# Shaping a minibinder for a DUF507 protein

The target is a DUF507 domain-containing protein from Candidatus Moranbacteria, or possibly one domain of it. Its binding site is mostly helical, with hydrophobic patches bordered by charged and polar side chains.

Target sequence: MNNQTQLQQTLIDELGLSTLPPEKQEELLVKMTEVVLKRIFVETMEKLSEADQEEYSKMIDANAAPEEVEKFLTEKIANYDEMVKKVVEDFKNSLKQSE

Starting binder, 70 residues in four helices: SRRARIRRIMRKIRRKYGRRARSREGRELLIRVLVALLMGGEDAIETVGRAPFIEAFLLAVAATPDDDEQ

Here is the predicted structure of the unmutated complex.
């Protein structure tokens, strides 16, 4: 059955990173995560009203738990999961087109 | 402007979560979420858990370079 390590290695192989040292492989995966999740973040903020952006900012100041943040975002962005899936799909397609 | 507000929010996240984002645990979470999103199916977010996904979201923002922040 598939597990995290096997899927991670398959992804590394598909990205053409297998010849790099393990530390460099991990660094590149982290950077890829940063790109895709930051894009999701920006899209999320763009869908919030100015008032909701201010409320989100206050939640960060107050150290709101991830569960509270998730509830807020899904309440305010009705198509949130769909938006996330679209950003991920676009990112995956860009990887297949890259040189 | 909206862009400026978004950047200010990102700076707050960097201050609050930067240390965690650079930790071993934070980096492992980021990779786990990436693998789930790219290799997983429709239920990738639920497989990771919605709270860990939001945490990874914040950590990814926090991991960006901070040109002007101390």
């Amino acid at each position: 059955m598939n597990n995290q390590t096997q899927l991670q290695q398959t992804l590394i192989d598909e990205l053409g990173l297998s010849t790099l040292p393990p530390e460099k492989q991990e660094e590149l995966l982290v950077k890829m995560t940063e790109v895709v999740l930051k894009r999701i973040f920006v899209e999320t903020m763009e869908k919030l009203s100015e008032a909701d952006q201010e409320e989100y900012s206050k939640m960060i100041d107050a150290n709101a738990a991830p569960e509270e943040v998730e509830k807020f975002l899904t309440e305010k962005i009705a198509n949130y999961d769909e938006m996330v899936k679209k950003v991920v799909e676009d990112f995956k397609n860009s990887l297949k087109q890259s040189e | 402007s909206r862009r400026a507000r978004i950047r200010r929010i990102m700076r707050k996240i960097r201050r609050k979560y930067g240390r965690r984002a650079r930790s071993r645990e934070g980096r492992e979470l980021l990779i786990r979420v990436l693998v789930a999103l790219l290799m997983g199916g429709e239920d990738a977010i639920e497989t990771v858990g919605r709270a860990p996904f939001i945490e990874a979201f914040l950590l990814a923002v926090a991991a960006t370079p901070d040109d002007d922040e101390q």

Every structure and binding outcome here is a computational estimate, and none has been measured. Each round edits the best binder so far, called the working design. Residues belong to the binder unless marked as the target's.

## Helix 1 and its neighbours

Round 1 makes M10E+E55L. M10 rests on target K38 and F41, while E55 grazes target P66. The variant's predicted grip is tighter than before, and both edits carry forward. E10 forms a salt bridge with target K38, and L55 settles against the proline. Charge pairing, nonpolar packing or both may contribute.

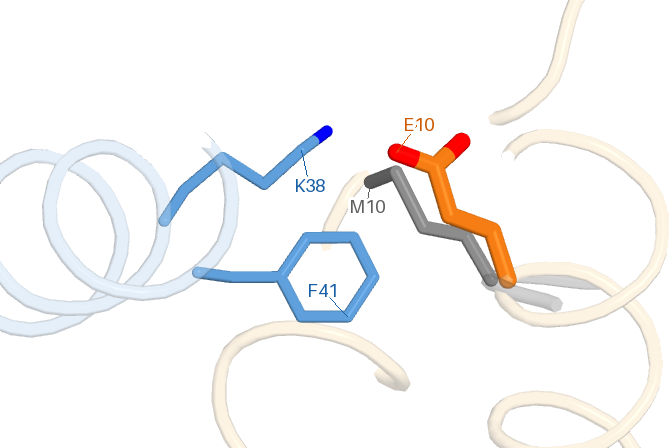
M10E beside target K38 and F41, with the old side chain gray, the new one orange and target residues blue. The close-ups each come from a single predicted structure, whose polar contacts are dashed; only those that persist from model to model count as bonds in the text.

Round 2 tries K16N+I31L+V61Y. K16 meets target I60, D61 and N63; I31 meets target Q8, E26, L29 and V30; V61 touches target F41. The variant is expected to bind far worse and is dropped. N16 has only a backbone hydrogen bond, L31 loses target Q8, and Y61 reaches target K38, whose bridge to E10 disappears. Any of these could be costly.

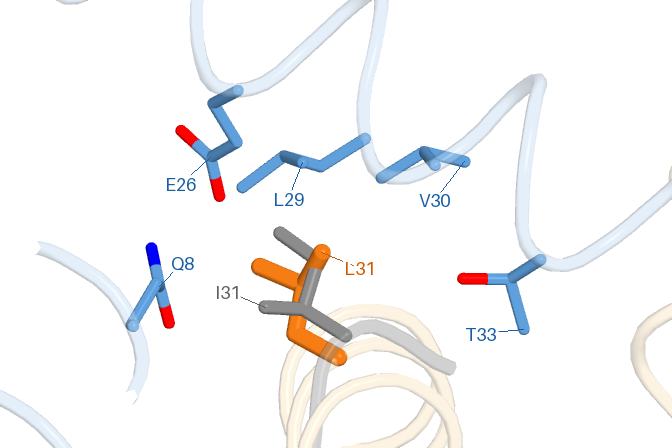
I31L among target Q8, E26, L29 and V30.

Round 3 tests R2Y+R27K+E42I. R2 hydrogen-bonds to the target backbone, R27 touches target V30, and E42 skims target K85. Introducing these edits leaves predicted affinity about level, so none is kept. Y2 trades the hydrogen bonds for packing on target Q53, K27 keeps its contact, and I42 meets target K85. Gains may offset losses.

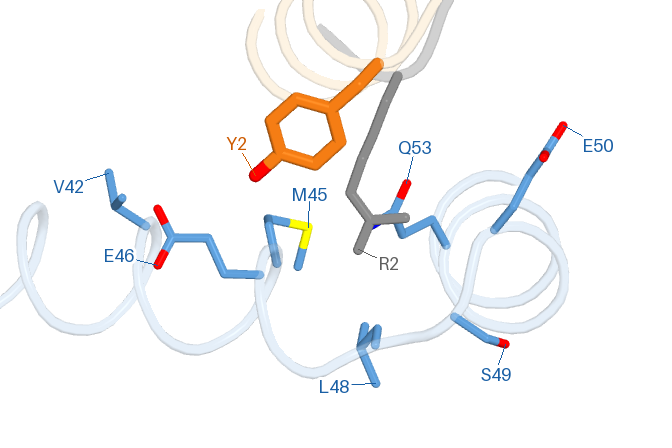
R2Y near target M45, E46, L48 and Q53.

Round 4 makes V61I+T64S. V61 lies on target F41, and T64 brushes target E34 and K38. Built from the working design, the variant is predicted to be neither stronger nor weaker, and is set aside. Both conservative replacements keep the same partners, which may explain why.

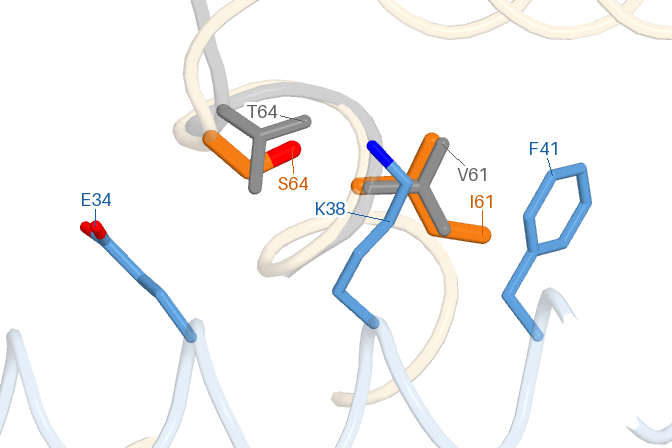
V61I and T64S near target E34, K38 and F41.

## Hydrophobic patches and their charged borders

Round 5 tries M39L+L58I. M39 covers target L7, T10 and L11, while L58 lightly touches target Y56 and I60. In the modelled complex, the variant binds more favorably and becomes the working design. L39 keeps the same partners and I58 remains peripheral, so their contacts do not explain the gain.

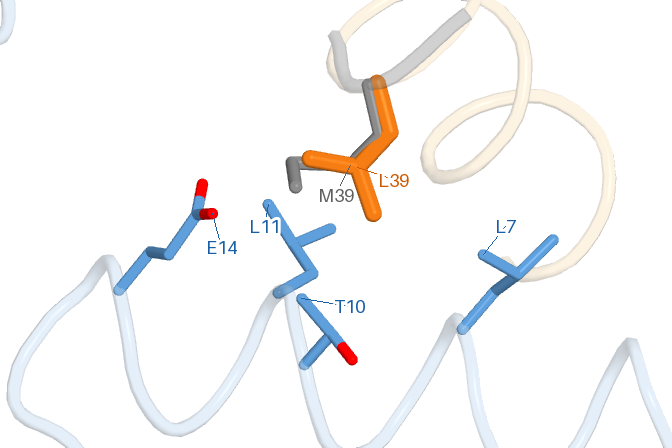
M39L against target L7, T10 and L11.

Round 6 tests K12R+I45M. K12 contacts target S57 and I60 and pairs with target D61; I45 touches target V84. The predicted grip is no tighter or looser, and the working design stands. R12 preserves the salt bridge and M45 still covers the valine, so the useful chemistry seems intact.

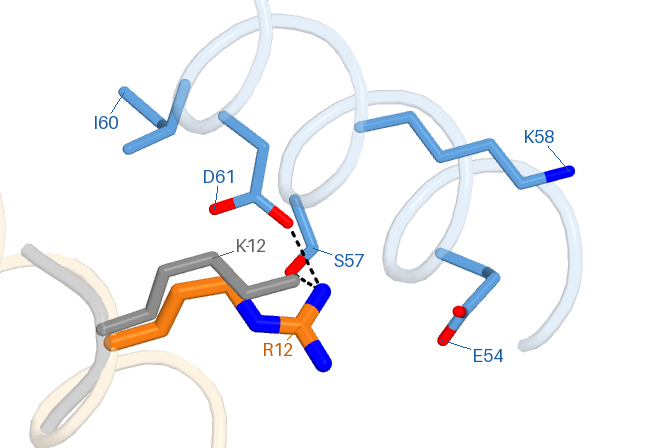
K12R beside target S57, I60 and D61.

Round 7 makes R5Q+K16E+L38G. R5 bridges to target E50 and E54, K16 hydrogen-bonds to target D61 and N63, and L38 nestles among target L11, F91 and K92. The variant is expected to bind far worse and is discarded. Q5 loses both bridges, E16 hardly engages, and glycine has no side chain to pack. All three losses plausibly matter.

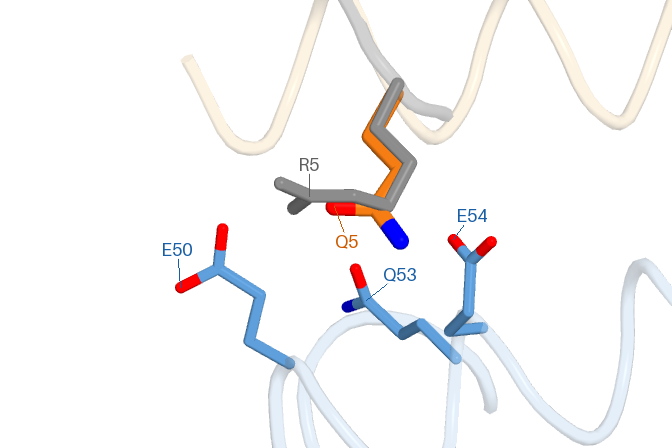
R5Q facing target E50, Q53 and E54.

Round 8 tries R8M+L39E+V61I. R8 grazes target E54, L39 covers target L7, T10 and L11, and V61 touches target F41. Introducing the edits roughly preserves computed affinity, and none is adopted. M8 makes no lasting contact, I61 adds target K38, and E39 still touches both leucines despite the like charge of nearby target E14. Position 39 appears tolerant.

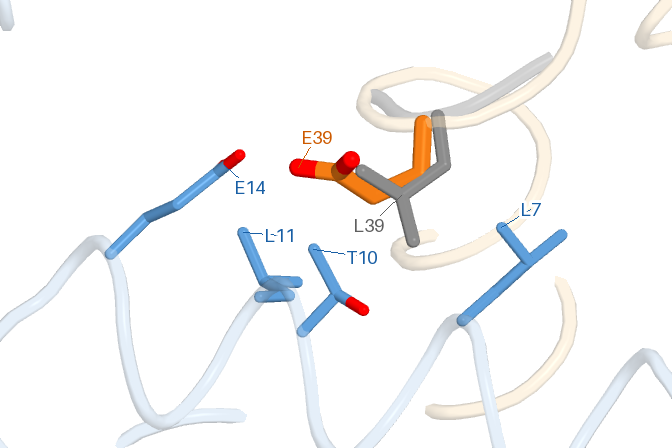
L39E near target L7, L11 and E14.

## Helix 4 and the end of helix 2

Round 9 tests G40F+E42D+F57T. G40 has no stable contact, E42 skims target K85, and F57 presses on target I40, F41 and T44. Built from the working design, this variant is the stronger predicted binder, and all three edits stay. F40 reaches target L7 and D42 rests on target K85, while T57 only brushes the surface. F53 also gains target Y80. New packing may outweigh the lost ring, but no edit is isolated.

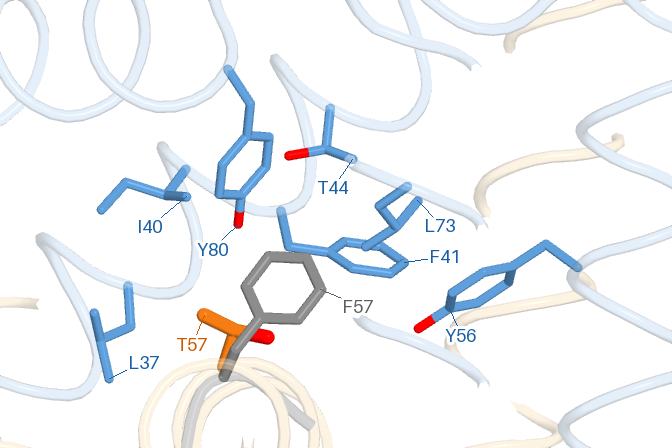
F57T near target L37, I40, F41 and T44.

Round 10 makes I6L+T57W. I6 touches target M45, and T57 grazes target L37 and I40. In the modelled complex, the variant binds less favorably and is dropped. L6 adds target F41, and W57 spreads across a broad patch including target F41, Y56 and L73. These added contacts do not explain the decline, though accommodating tryptophan might cause strain.

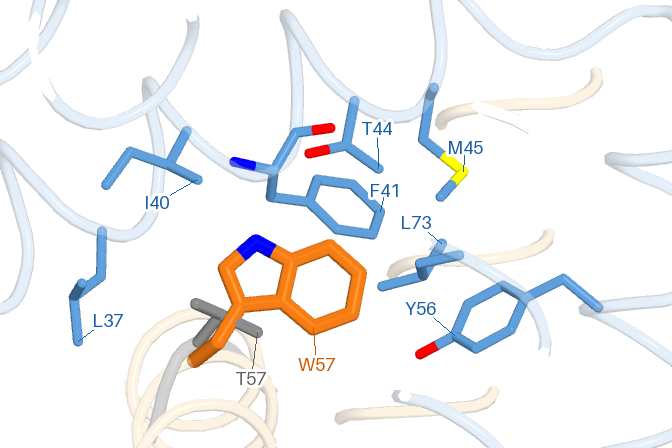
T57W among target L37, I40, F41, Y56 and L73.

Round 11 tries L38I+A56V. L38 sits among target L11, F91 and K92, while A56 skims target L37. The predicted grip is essentially unchanged, and neither edit is kept. I38 retains those partners and V56 stays marginal, suggesting that either leucine or isoleucine suits position 38.

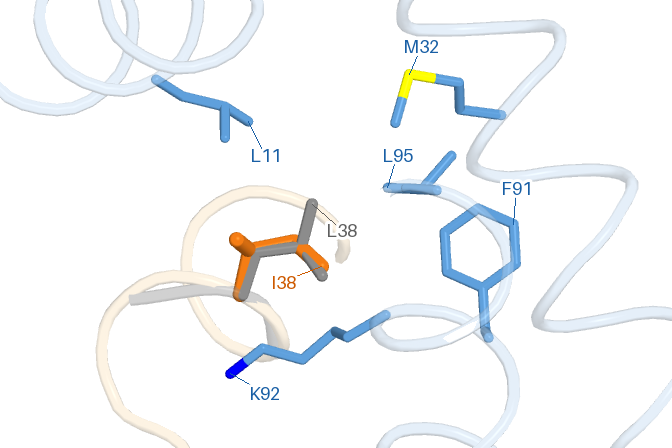
L38I against target L11, F91 and K92.

Round 12 tests D42E+R50L. D42 rests on target K85, and R50 bridges to target E70 and D81. The variant is expected to bind worse, so the working design stands. E42 gains a salt bridge to the lysine, while L50 touches target E70 and Y80 but cannot pair with acids. Losing arginine's bridges probably outweighs the gain.

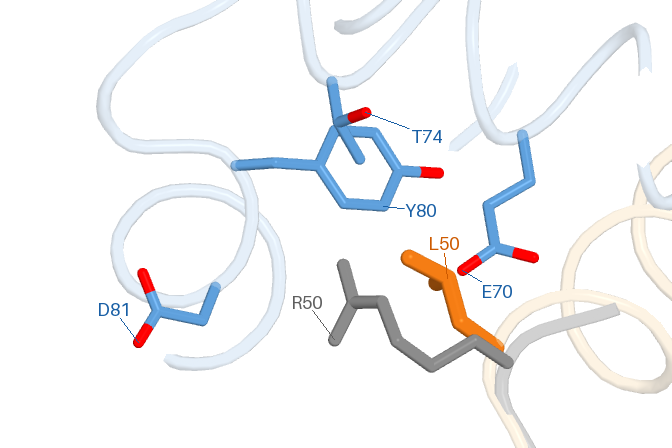
R50L near target E70, Y80 and D81.

## The face of helix 2 and the surrounding rim

Round 13 makes K12Q+V35N. K12 pairs with target D61, and V35 lies against target L7 and Q8. Introducing these edits lowers predicted affinity, and both are rejected. Q12 hydrogen-bonds to target S57 and D61, and N35 to target Q4 and Q8. These bonds may not repay the lost salt bridge and packing, since polar groups must shed water to form them.

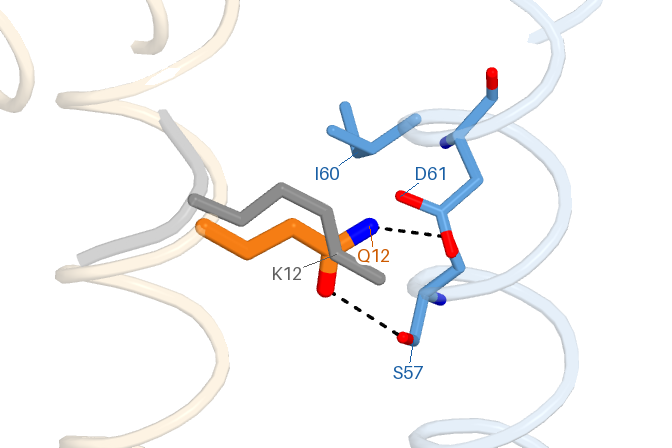
K12Q beside target S57, I60 and D61.

Round 14 tries R5H+L30H+V35Q. R5 pairs with target E50 and E54, L30 contacts target T33, and V35 meets target L7 and Q8. Built from the working design, the variant is the weaker predicted binder and is dropped. H5 loses the bridges, H30 loses a backbone hydrogen bond, and Q35 keeps its partners while bonding to target Q4. Lost charge pairing or a more polar helix face could be responsible.

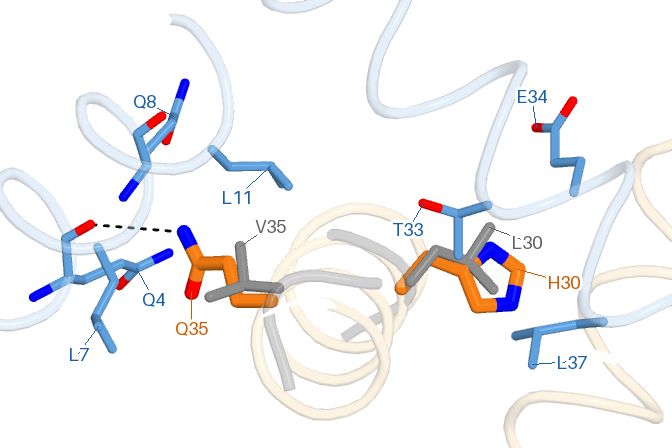
V35Q and L30H near target Q4, L7, Q8 and T33.

Round 15 tests I31Y+R50Y. I31 fits among target Q8, E26, L29 and V30, while R50 pairs with target E70 and D81. In the modelled complex, the variant binds far less favorably and is discarded. Y31 retains only target Q8, and Y50 offers packing and a hydrogen bond without salt bridges. Tyrosine seems a poor substitute for either compact shape or positive charge.

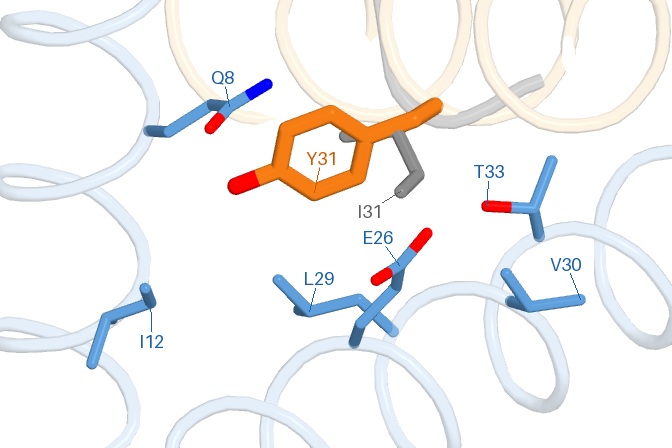
I31Y beside target Q8, E26, L29 and V30.

Round 16 makes L39M+D42E. L39 touches target L7 and L11, and D42 touches target K85. The variant is expected to bind about equally and is set aside. M39 adds target T10, and E42 again bridges to the lysine. This tolerance of D42E points to R50L as the likelier cost in round 12.

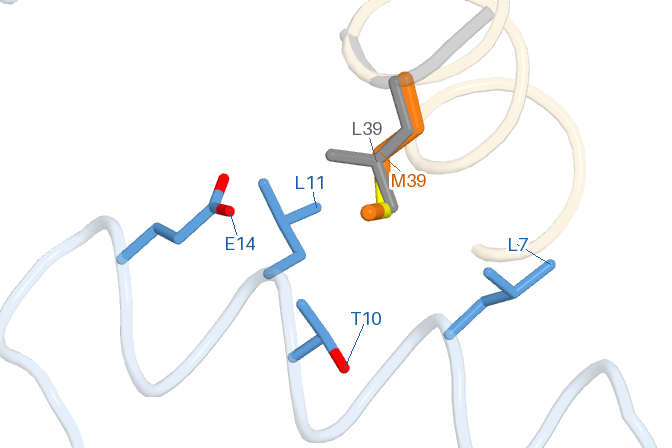
L39M against target L7, T10 and L11.

## Contacts across the three main helices

Round 17 tries R5M+F53R+A60M. R5 bridges to target E50 and E54; F53 covers target L37, Y80 and V84; A60 also meets target L37. Introducing the edits sharply lowers predicted affinity, and none is kept. M5 packs without charge pairing, R53 finds no stable partner, and M60 scarcely touches the leucine. Both electrostatic and hydrophobic losses probably contribute.

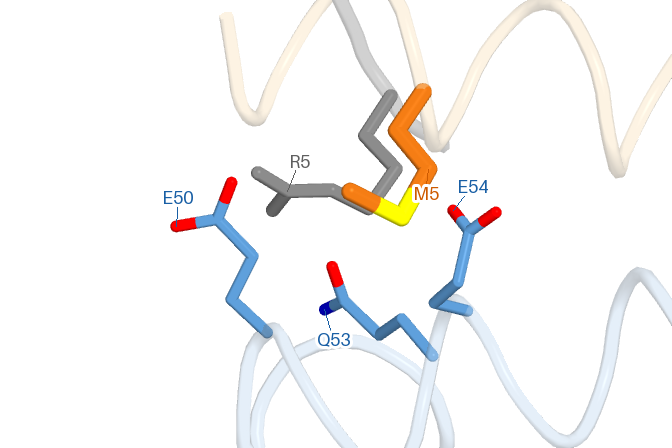
R5M facing target E50, Q53 and E54.

Round 18 tests R27H+V35E. R27 rests on target V30, and V35 on target L7 and Q8. Built from the working design, the variant is a much weaker predicted binder and is rejected. H27 keeps its contact, but E35 touches only target Q4, and I31 loses target Q8 and L29. Charge at position 35 may unsettle helix 2, consistent with the other polar replacements there.

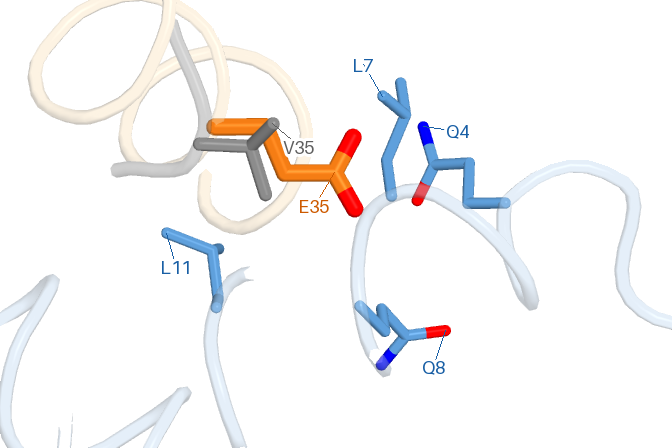
V35E near target Q4, L7, Q8 and L11.

Round 19 makes Y17W+A60S. Y17 brushes target I60 and A64, while A60 sits on target L37. In the modelled complex, the variant binds far less favorably and is dropped. W17 has no lasting contact, while S60 keeps its packing and hydrogen-bonds to the backbone of target K38. These modest changes do not explain so large a decline.

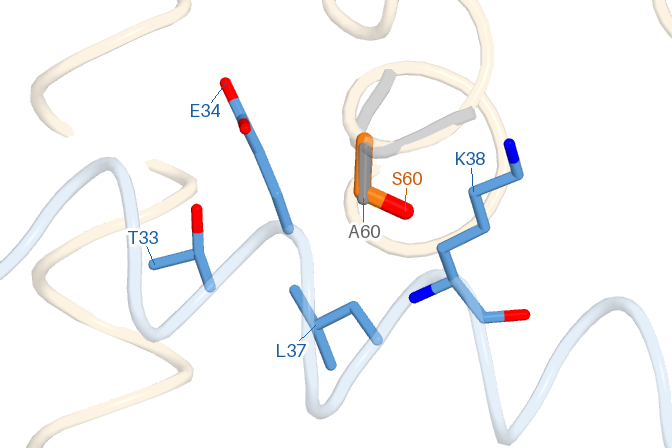
A60S beside target L37 and K38.

## What this target wants

The best design is the working design from round 9, carrying M10E+M39L+G40F+E42D+E55L+F57T+L58I. It is predicted to bind far better than the start, with a confidently modelled interface.

Final sequence: SRRARIRRIERKIRRKYGRRARSREGRELLIRVLVALLLFGDDAIETVGRAPFILATILAVAATPDDDEQ

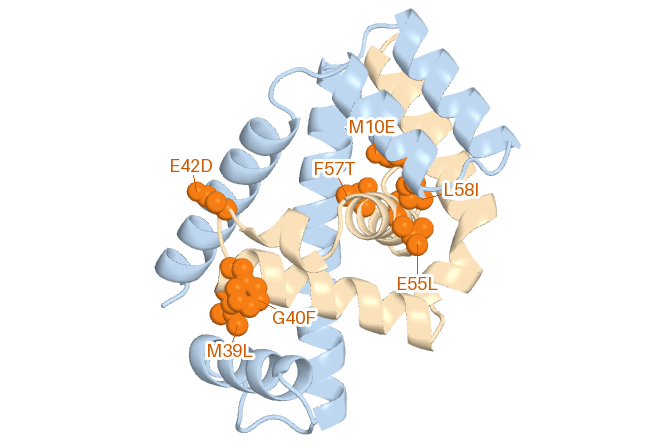
The final complex, with the target pale blue, the binder pale orange and side chains that differ from the start as orange spheres.

The predictions favor a hydrophobic face on helix 2, where I31, L34, V35 and L38 cover the patch around target L7, L11, L29 and F91. F40 extends that face, while F53 and L55 provide nonpolar contacts from helix 4. Positions 39 and 42 appear more permissive.

Around this packing, they favor positive side chains facing acids: R5 at target E50 and E54, lysine or arginine at position 12 and K16 near target D61, and R50 at target E70 and D81. E10 belongs to a favored pair of edits, although its bridge to target K38 is absent from the final model.

They disfavor variants that remove those positive charges, make position 35 polar, reshape I31, or strip hydrophobic side chains from positions 38 and 53. Extra contact is no guarantee of improvement, as the variant with tryptophan at position 57 shows. Because every round combines edits, each of these single-position preferences remains an inference.